# Substitutions in a minibinder against a SnoaL-like domain-containing protein

The target was a SnoaL-like domain-containing protein.

Target sequence: MSDVDVIAAHYAASDRGDLAGMLAPLTESSRWTEAAGFPYAGTYTGPEAVRVNVFEAIGRDWAQYRFTLSELVDAGSTVIGLGSYSGTHRVSGRSFTARVAHVWKLVDGRVDTFEQIVDSAPVLAALGEPA

Starting binder sequence: GETPAERLLRSFAAVPPTPWSLKKASELAALETEEERRAFVRKYSPFDILAAAVEAKRRARAAGDEELLEKVRRLMELMPEGSLTREAVRVLLE

A model of the two together, with the target as the first chain:
């Protein structure tokens, strides 16, 4: 299975809401970075930290949260997923759409690093009005 | 210790009622048929279903509404077997 196929399977699991499938390519040393400016900004190591601090936290706070993949770029051991996030904040009731790039780097068919690059402005606006 | 499902439930249960969760609890309470329940599970993610179930349980507890609890149980049975979110709903209903 190629590295791009591993990441395609991750996105297919995401489309199904399959949390275990989404985490399957991660190891205990995988480093997962959520962009500065995103509400969940930080670097998380390993599948448990990613599950709790990213996927579960997003699921708790945002209704109908979805990544919609538009293009999957095969650059060998680097895979880039281009697409958009959408969702509705459960407290504010505001919805957003934001463009995103995911940069995946793999070693031995497993995720070494993940980096989210995202237009955070629509996401932050959906949390509430600026002061 | 606390299982992953118990921790997930505790995290979701700590969120107070929101306009979204109140609306979804009402939608859940209005489900009458298995077809409607299947449509609900297809439309909403597992995390959305968990959030709705937490609010439905709050409502059922306040009103003594056993029928609503049974609706939550029937919805849970349509969630993927072995999934963390289904297990969290099972814990909620204990």

All structures and binding effects described here were predicted by computation, and none was measured in an experiment.

Step 1. The substitution F47→M, in helix 4 of the binder, made predicted binding far weaker than that of the starting design. The phenylalanine had rested against target F55, E56 and G59, whereas the methionine variant could not be placed reliably on the target. A flexible chain was probably a poor replacement for a flat, rigid ring on this patch. The starting design remained the current lead.

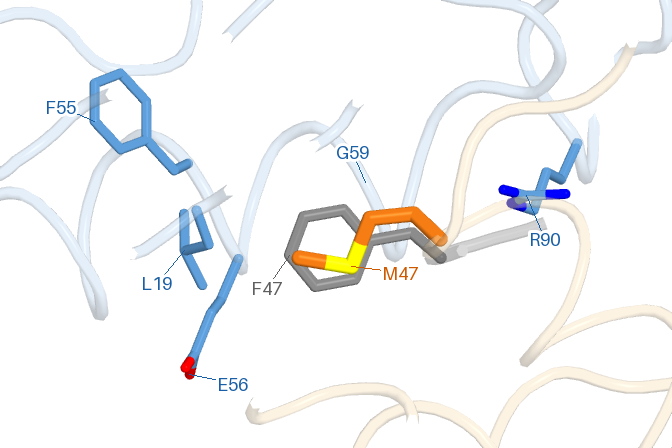
Binder F47→M beside target L19, F55, E56 and G59, with the old side chain gray, the new one orange and target residues blue. Throughout, dashed lines are the polar contacts of just the one model drawn; only those that persist from model to model count as bonds in the text.

Step 2. F12→N, in helix 1, gave a large predicted loss. F12 had covered target G59 and R60, and with asparagine no dependable binding arrangement emerged. Glycine leaves the backbone accessible and arginine has a nonpolar stem, so this surface plausibly suited a ring better than a small polar amide.

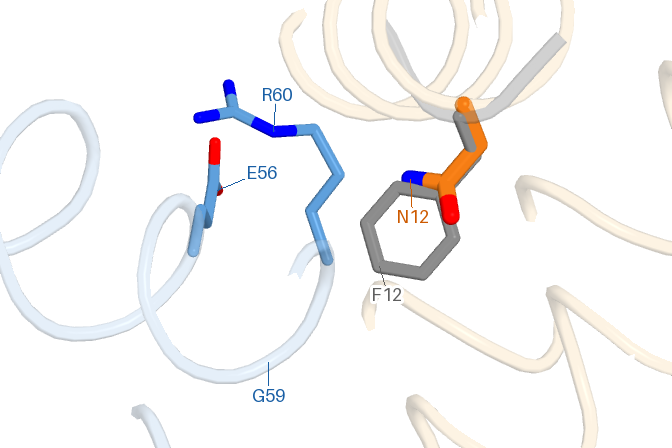
Binder F12→N, overlaid on the earlier pose, with target E56, G59 and R60.

Step 3. With P19→W in helix 2, the design ranked far lower than the current lead. The proline had made no consistent contact with the target, yet its replacement left the binder's placement uncertain. It may have shaped the segment holding its neighbors, T18 against target R90 and V91, and W20 against target A63. The bulk of tryptophan could also have been responsible.

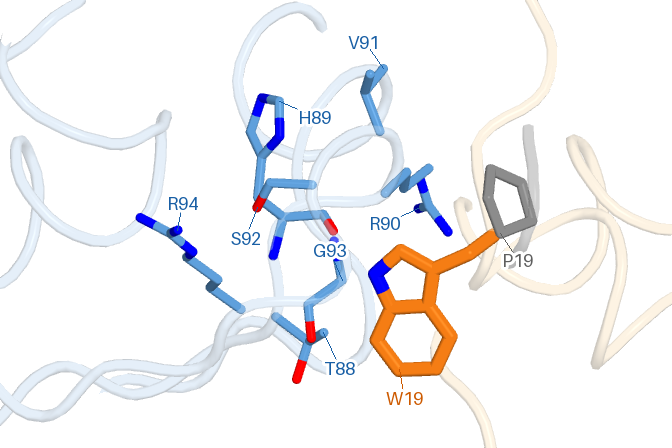
Binder P19→W, overlaid on the earlier pose, with target residues T88 to R94.

Step 4. A51→M, in helix 4, left predicted binding about the same. The alanine had only grazed target R90, and the methionine found no lasting partner, although the binder adopted a different pose. The longer side chain offered no evident advantage and was not kept.

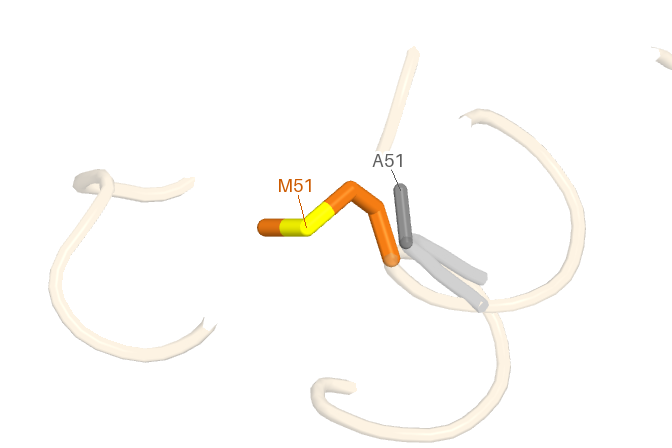
Binder A51→M, with the old binder overlaid on the new pose and no target residue near enough to draw.

Step 5. The variant carrying L84→Y, in helix 6, ranked about level with the current lead. Leucine had lain against target R51. Tyrosine kept that contact, reached target L19 and E56, and formed a hydrogen bond to E56. The cost of taking polar groups out of water may have offset these additions, and leucine was retained.

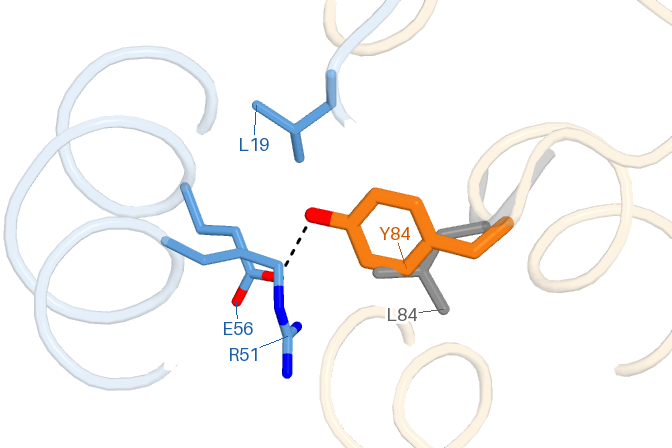
Binder L84→Y with target L19, R51 and E56.

Step 6. V15→D, in the loop after helix 1, produced a far poorer predicted binder. Valine had packed against target R60, and although aspartate might seem a natural partner for arginine, the variant had no well-defined position on the target. This suggested that the useful interaction was nonpolar packing, which an opposite charge could not replace.

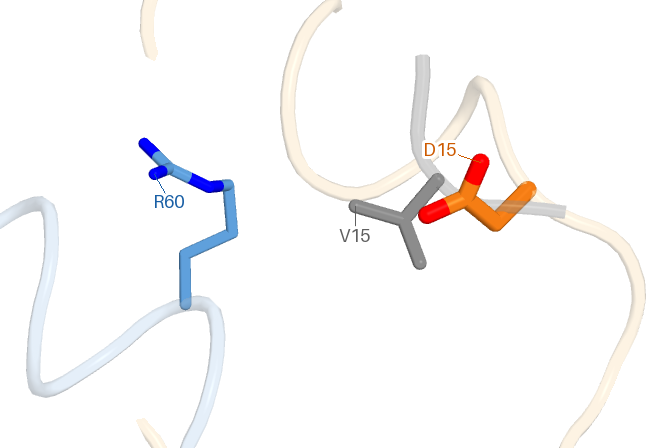
Binder V15→D with target R60.

Step 7. The F12→D variant was predicted to bind far more weakly. The helix 1 contacts with target G59 and R60 disappeared, the aspartate held on to nothing in their place, and the binder sat differently. As in step 6, exchanging a hydrophobic side chain for an acid near target R60 appeared to sacrifice packing without compensation.

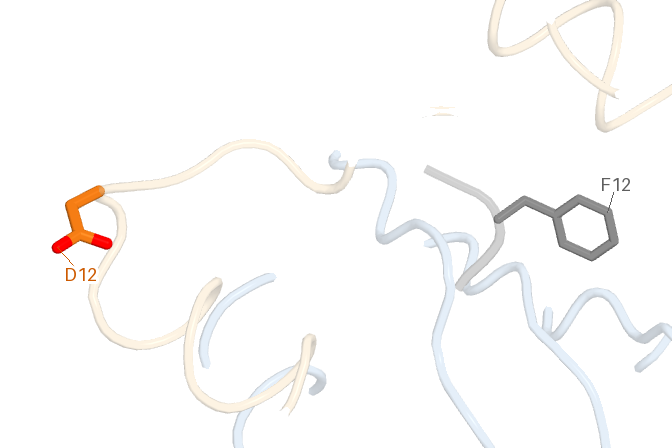
Binder F12→D, with the old binder overlaid on the new pose and no target residue within drawing range.

Step 8. V91→E, in helix 6 of the binder, brought a predicted gain. Neither side chain made steady contact with the target, so the contacts did not explain the result. Glutamate generally suits an exposed helix better than valine does, but such an effect here was only a possibility. This variant became the current lead.

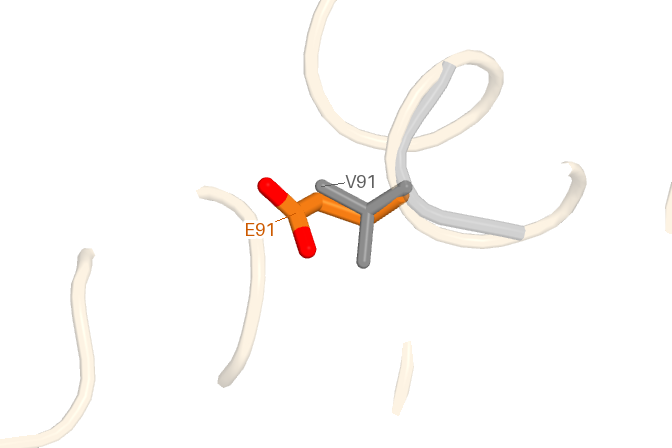
Binder V91→E, with no target residue close enough to show.

Step 9. Predicted binding was weaker after L84→D. In the current lead, this helix 6 leucine lightly brushed target L19, R51 and E56, and aspartate maintained none of those contacts. Elsewhere, binder S11 lost a hydrogen bond to target R60, while binder Y44 came to rest on target Q64. Removing nonpolar surface at position 84 may have let the interface shift, and the substitution was dropped.

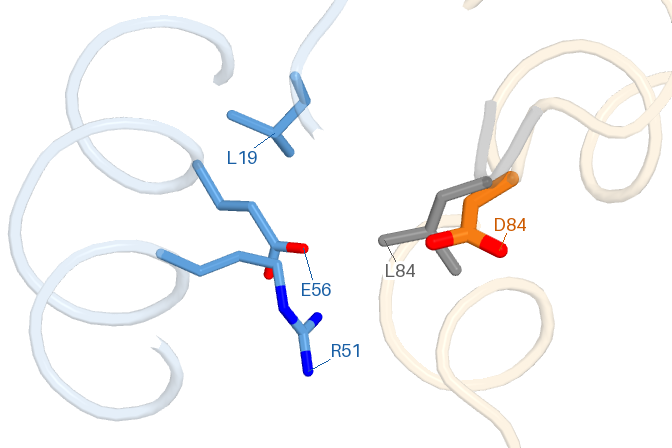
Binder L84→D with target L19, R51 and E56.

Step 10. F12→H ranked far below the current lead. Where phenylalanine had packed against target G59 and R60, histidine yielded no trustworthy model of the complex. An aromatic ring alone was apparently insufficient, perhaps because this one was smaller and more polar.

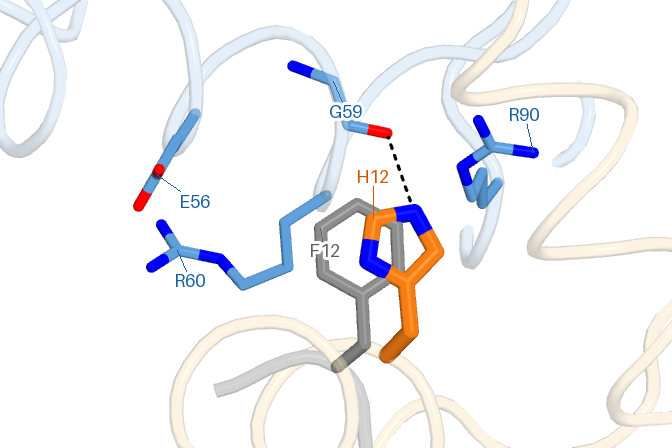
Binder F12→H with target E56, G59, R60 and R90.

Step 11. The charge reversal R61→E, in helix 4, made essentially no difference to predicted binding. Neither residue engaged the target consistently, which fitted a position where charge mattered little. The current lead kept its arginine.

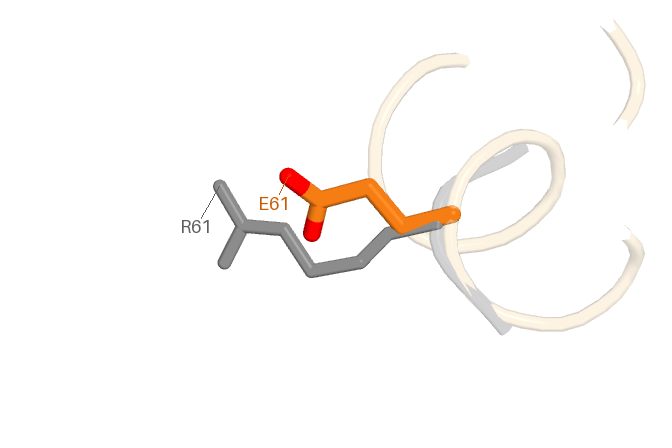
Binder R61→E, with no target residue near enough to draw.

Step 12. A large predicted loss followed L84→S. Of the leucine's light contacts with target L19, R51 and E56, serine preserved only a faint one with R51, and binder Y44 again settled against target Q64. Since tyrosine had been tolerated while aspartate and serine were not, the position seemed to need a sizable side chain with nonpolar surface. Such slight contacts did not fully account for the size of the loss.

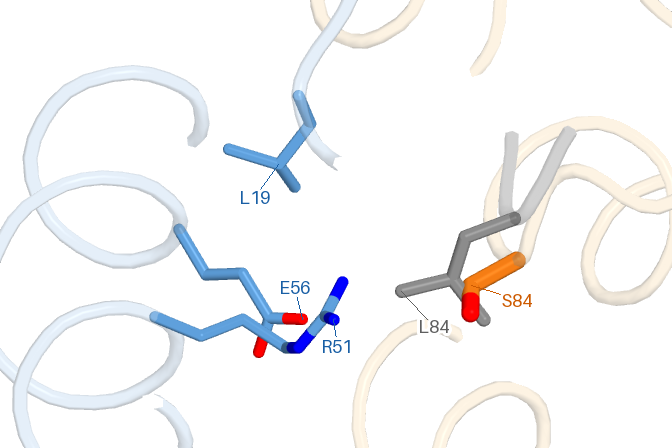
Binder L84→S with target L19, R51 and E56.

Step 13. With F47→Y in helix 4, the design was predicted to bind more tightly. Tyrosine preserved the ring's contacts with target F55, E56 and G59 and also reached target L19. Unlike methionine, it kept the flat aromatic face, and its hydroxyl probably supplied the extra reach. The variant, carrying both V91→E and F47→Y, became the current lead.

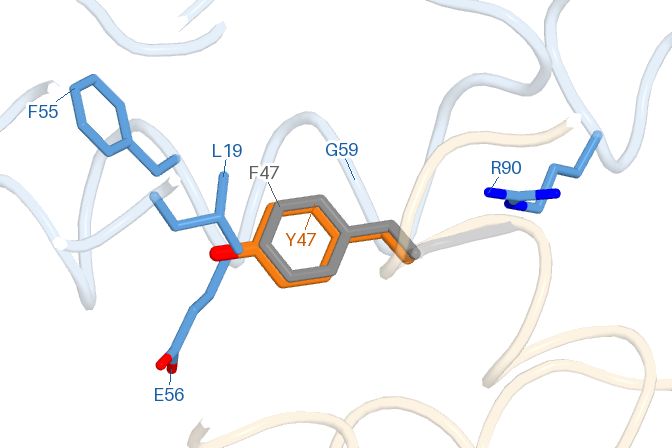
Binder F47→Y with target L19, F55, E56 and G59.

Step 14. F12→W made the design a much poorer predicted binder. Tryptophan still lay against target G59 and R60 and added E56, while binder Y44 met target Q64. However, binder R7 lost the salt bridge to target E48 that it formed in the current lead. The larger ring may have displaced helix 1. Together with the earlier substitutions here, this suggested that both the size and the nonpolar character of phenylalanine mattered.

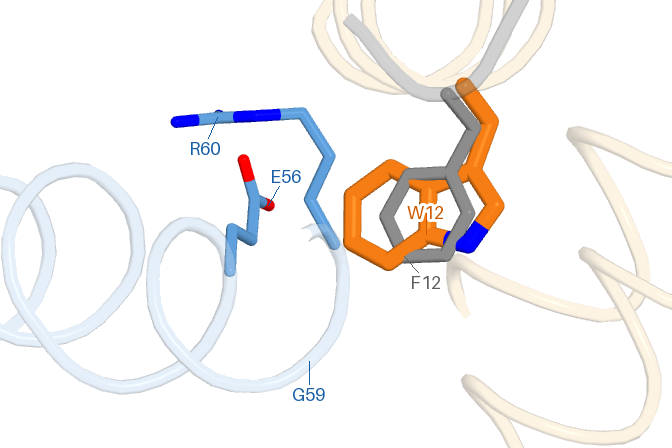
Binder F12→W with target E56, G59 and R60.

Step 15. S45→T, in the loop before helix 4, made predicted binding stronger. Serine had had no regular partner, whereas threonine lightly touched target Q64 and Y65, and the adjacent binder Y44 packed against Q64. That Y44 contact had also appeared in lower-ranking variants, so it was no guarantee of a gain. The added methyl group may have steadied the loop against the target. The substitution joined the other two in the current lead.

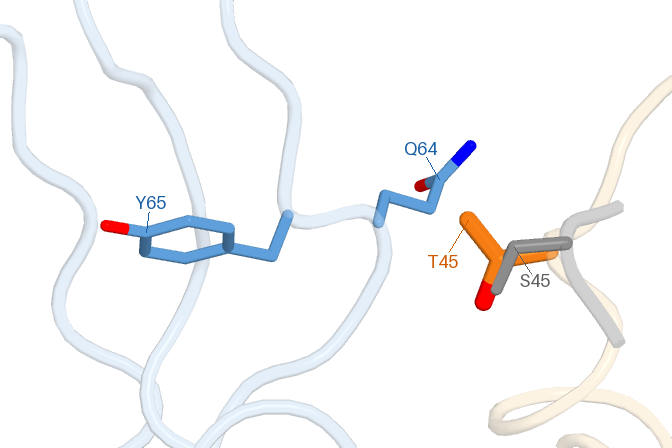
Binder S45→T with target Q64 and Y65.

Step 16. The reversion Y47→F ranked lower than the current lead. Phenylalanine kept the contacts with target F55, E56 and G59 but no longer reached L19. This mirrored step 13 and supported a contribution from the hydroxyl with either serine or threonine at binder position 45. Tyrosine was retained.

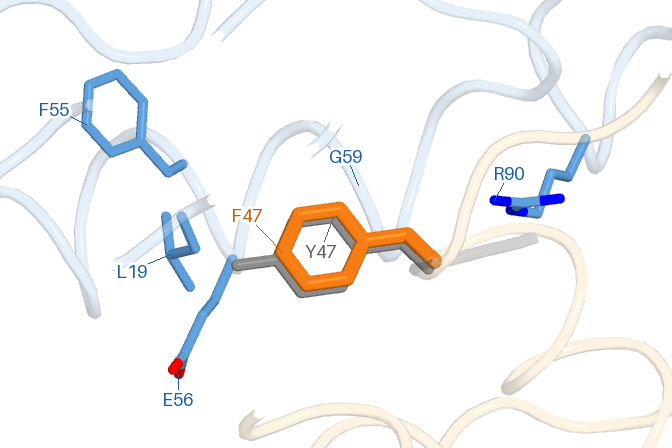
Binder Y47→F with target L19, F55, E56 and G59.

The best design overall came from step 15. It combined S45→T, F47→Y and V91→E, had a confidently modeled interface, and was predicted to bind far more tightly than the starting design.

Final binder sequence: GETPAERLLRSFAAVPPTPWSLKKASELAALETEEERRAFVRKYTPYDILAAAVEAKRRARAAGDEELLEKVRRLMELMPEGSLTREAVRELLE

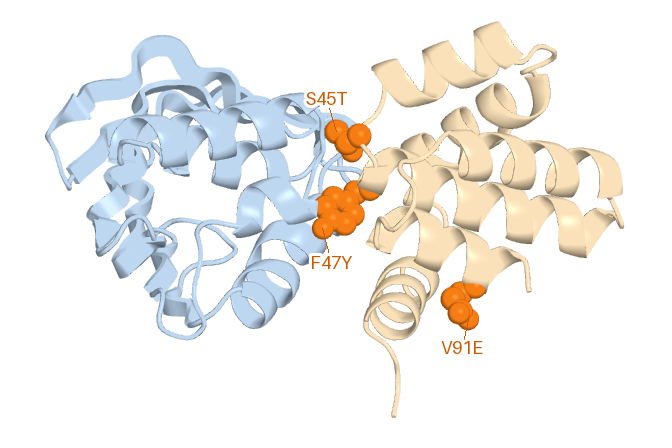
The final complex, with the target pale blue, the binder pale orange and the side chains that differ from the start as orange spheres.

Against this target, the predictions favored closely fitted aromatic and nonpolar side chains along the helical surface from target R51 to R60. On the binder, these were tyrosine at 47, lying across target L19, F55, E56 and G59; phenylalanine at 12, over target G59 and R60; valine at 15, against target R60; and a large residue such as leucine or tyrosine at 84, beside target R51. They also favored threonine at binder position 45 and, without direct target contact, proline at 19 and glutamate at 91.

Other modeled contacts surrounded this core, although their binder residues were never substituted. Binder R7 formed a salt bridge with target E48, and binder S11 a hydrogen bond with target R60. Binder D48 paired with target R90 and hydrogen-bonded to the backbone of target Q64, while binder T18 bonded to the backbone of target R90. Binder L8, W20 and Y44 added packing.

The predictions disfavored small polar or acidic replacements at the nonpolar contacts, even beside a target arginine, as well as histidine or tryptophan at binder position 12, tryptophan at 19 and methionine at 47. At the interface, they favored small extensions of existing side chains, a hydroxyl or a methyl group, that left the established packing in place.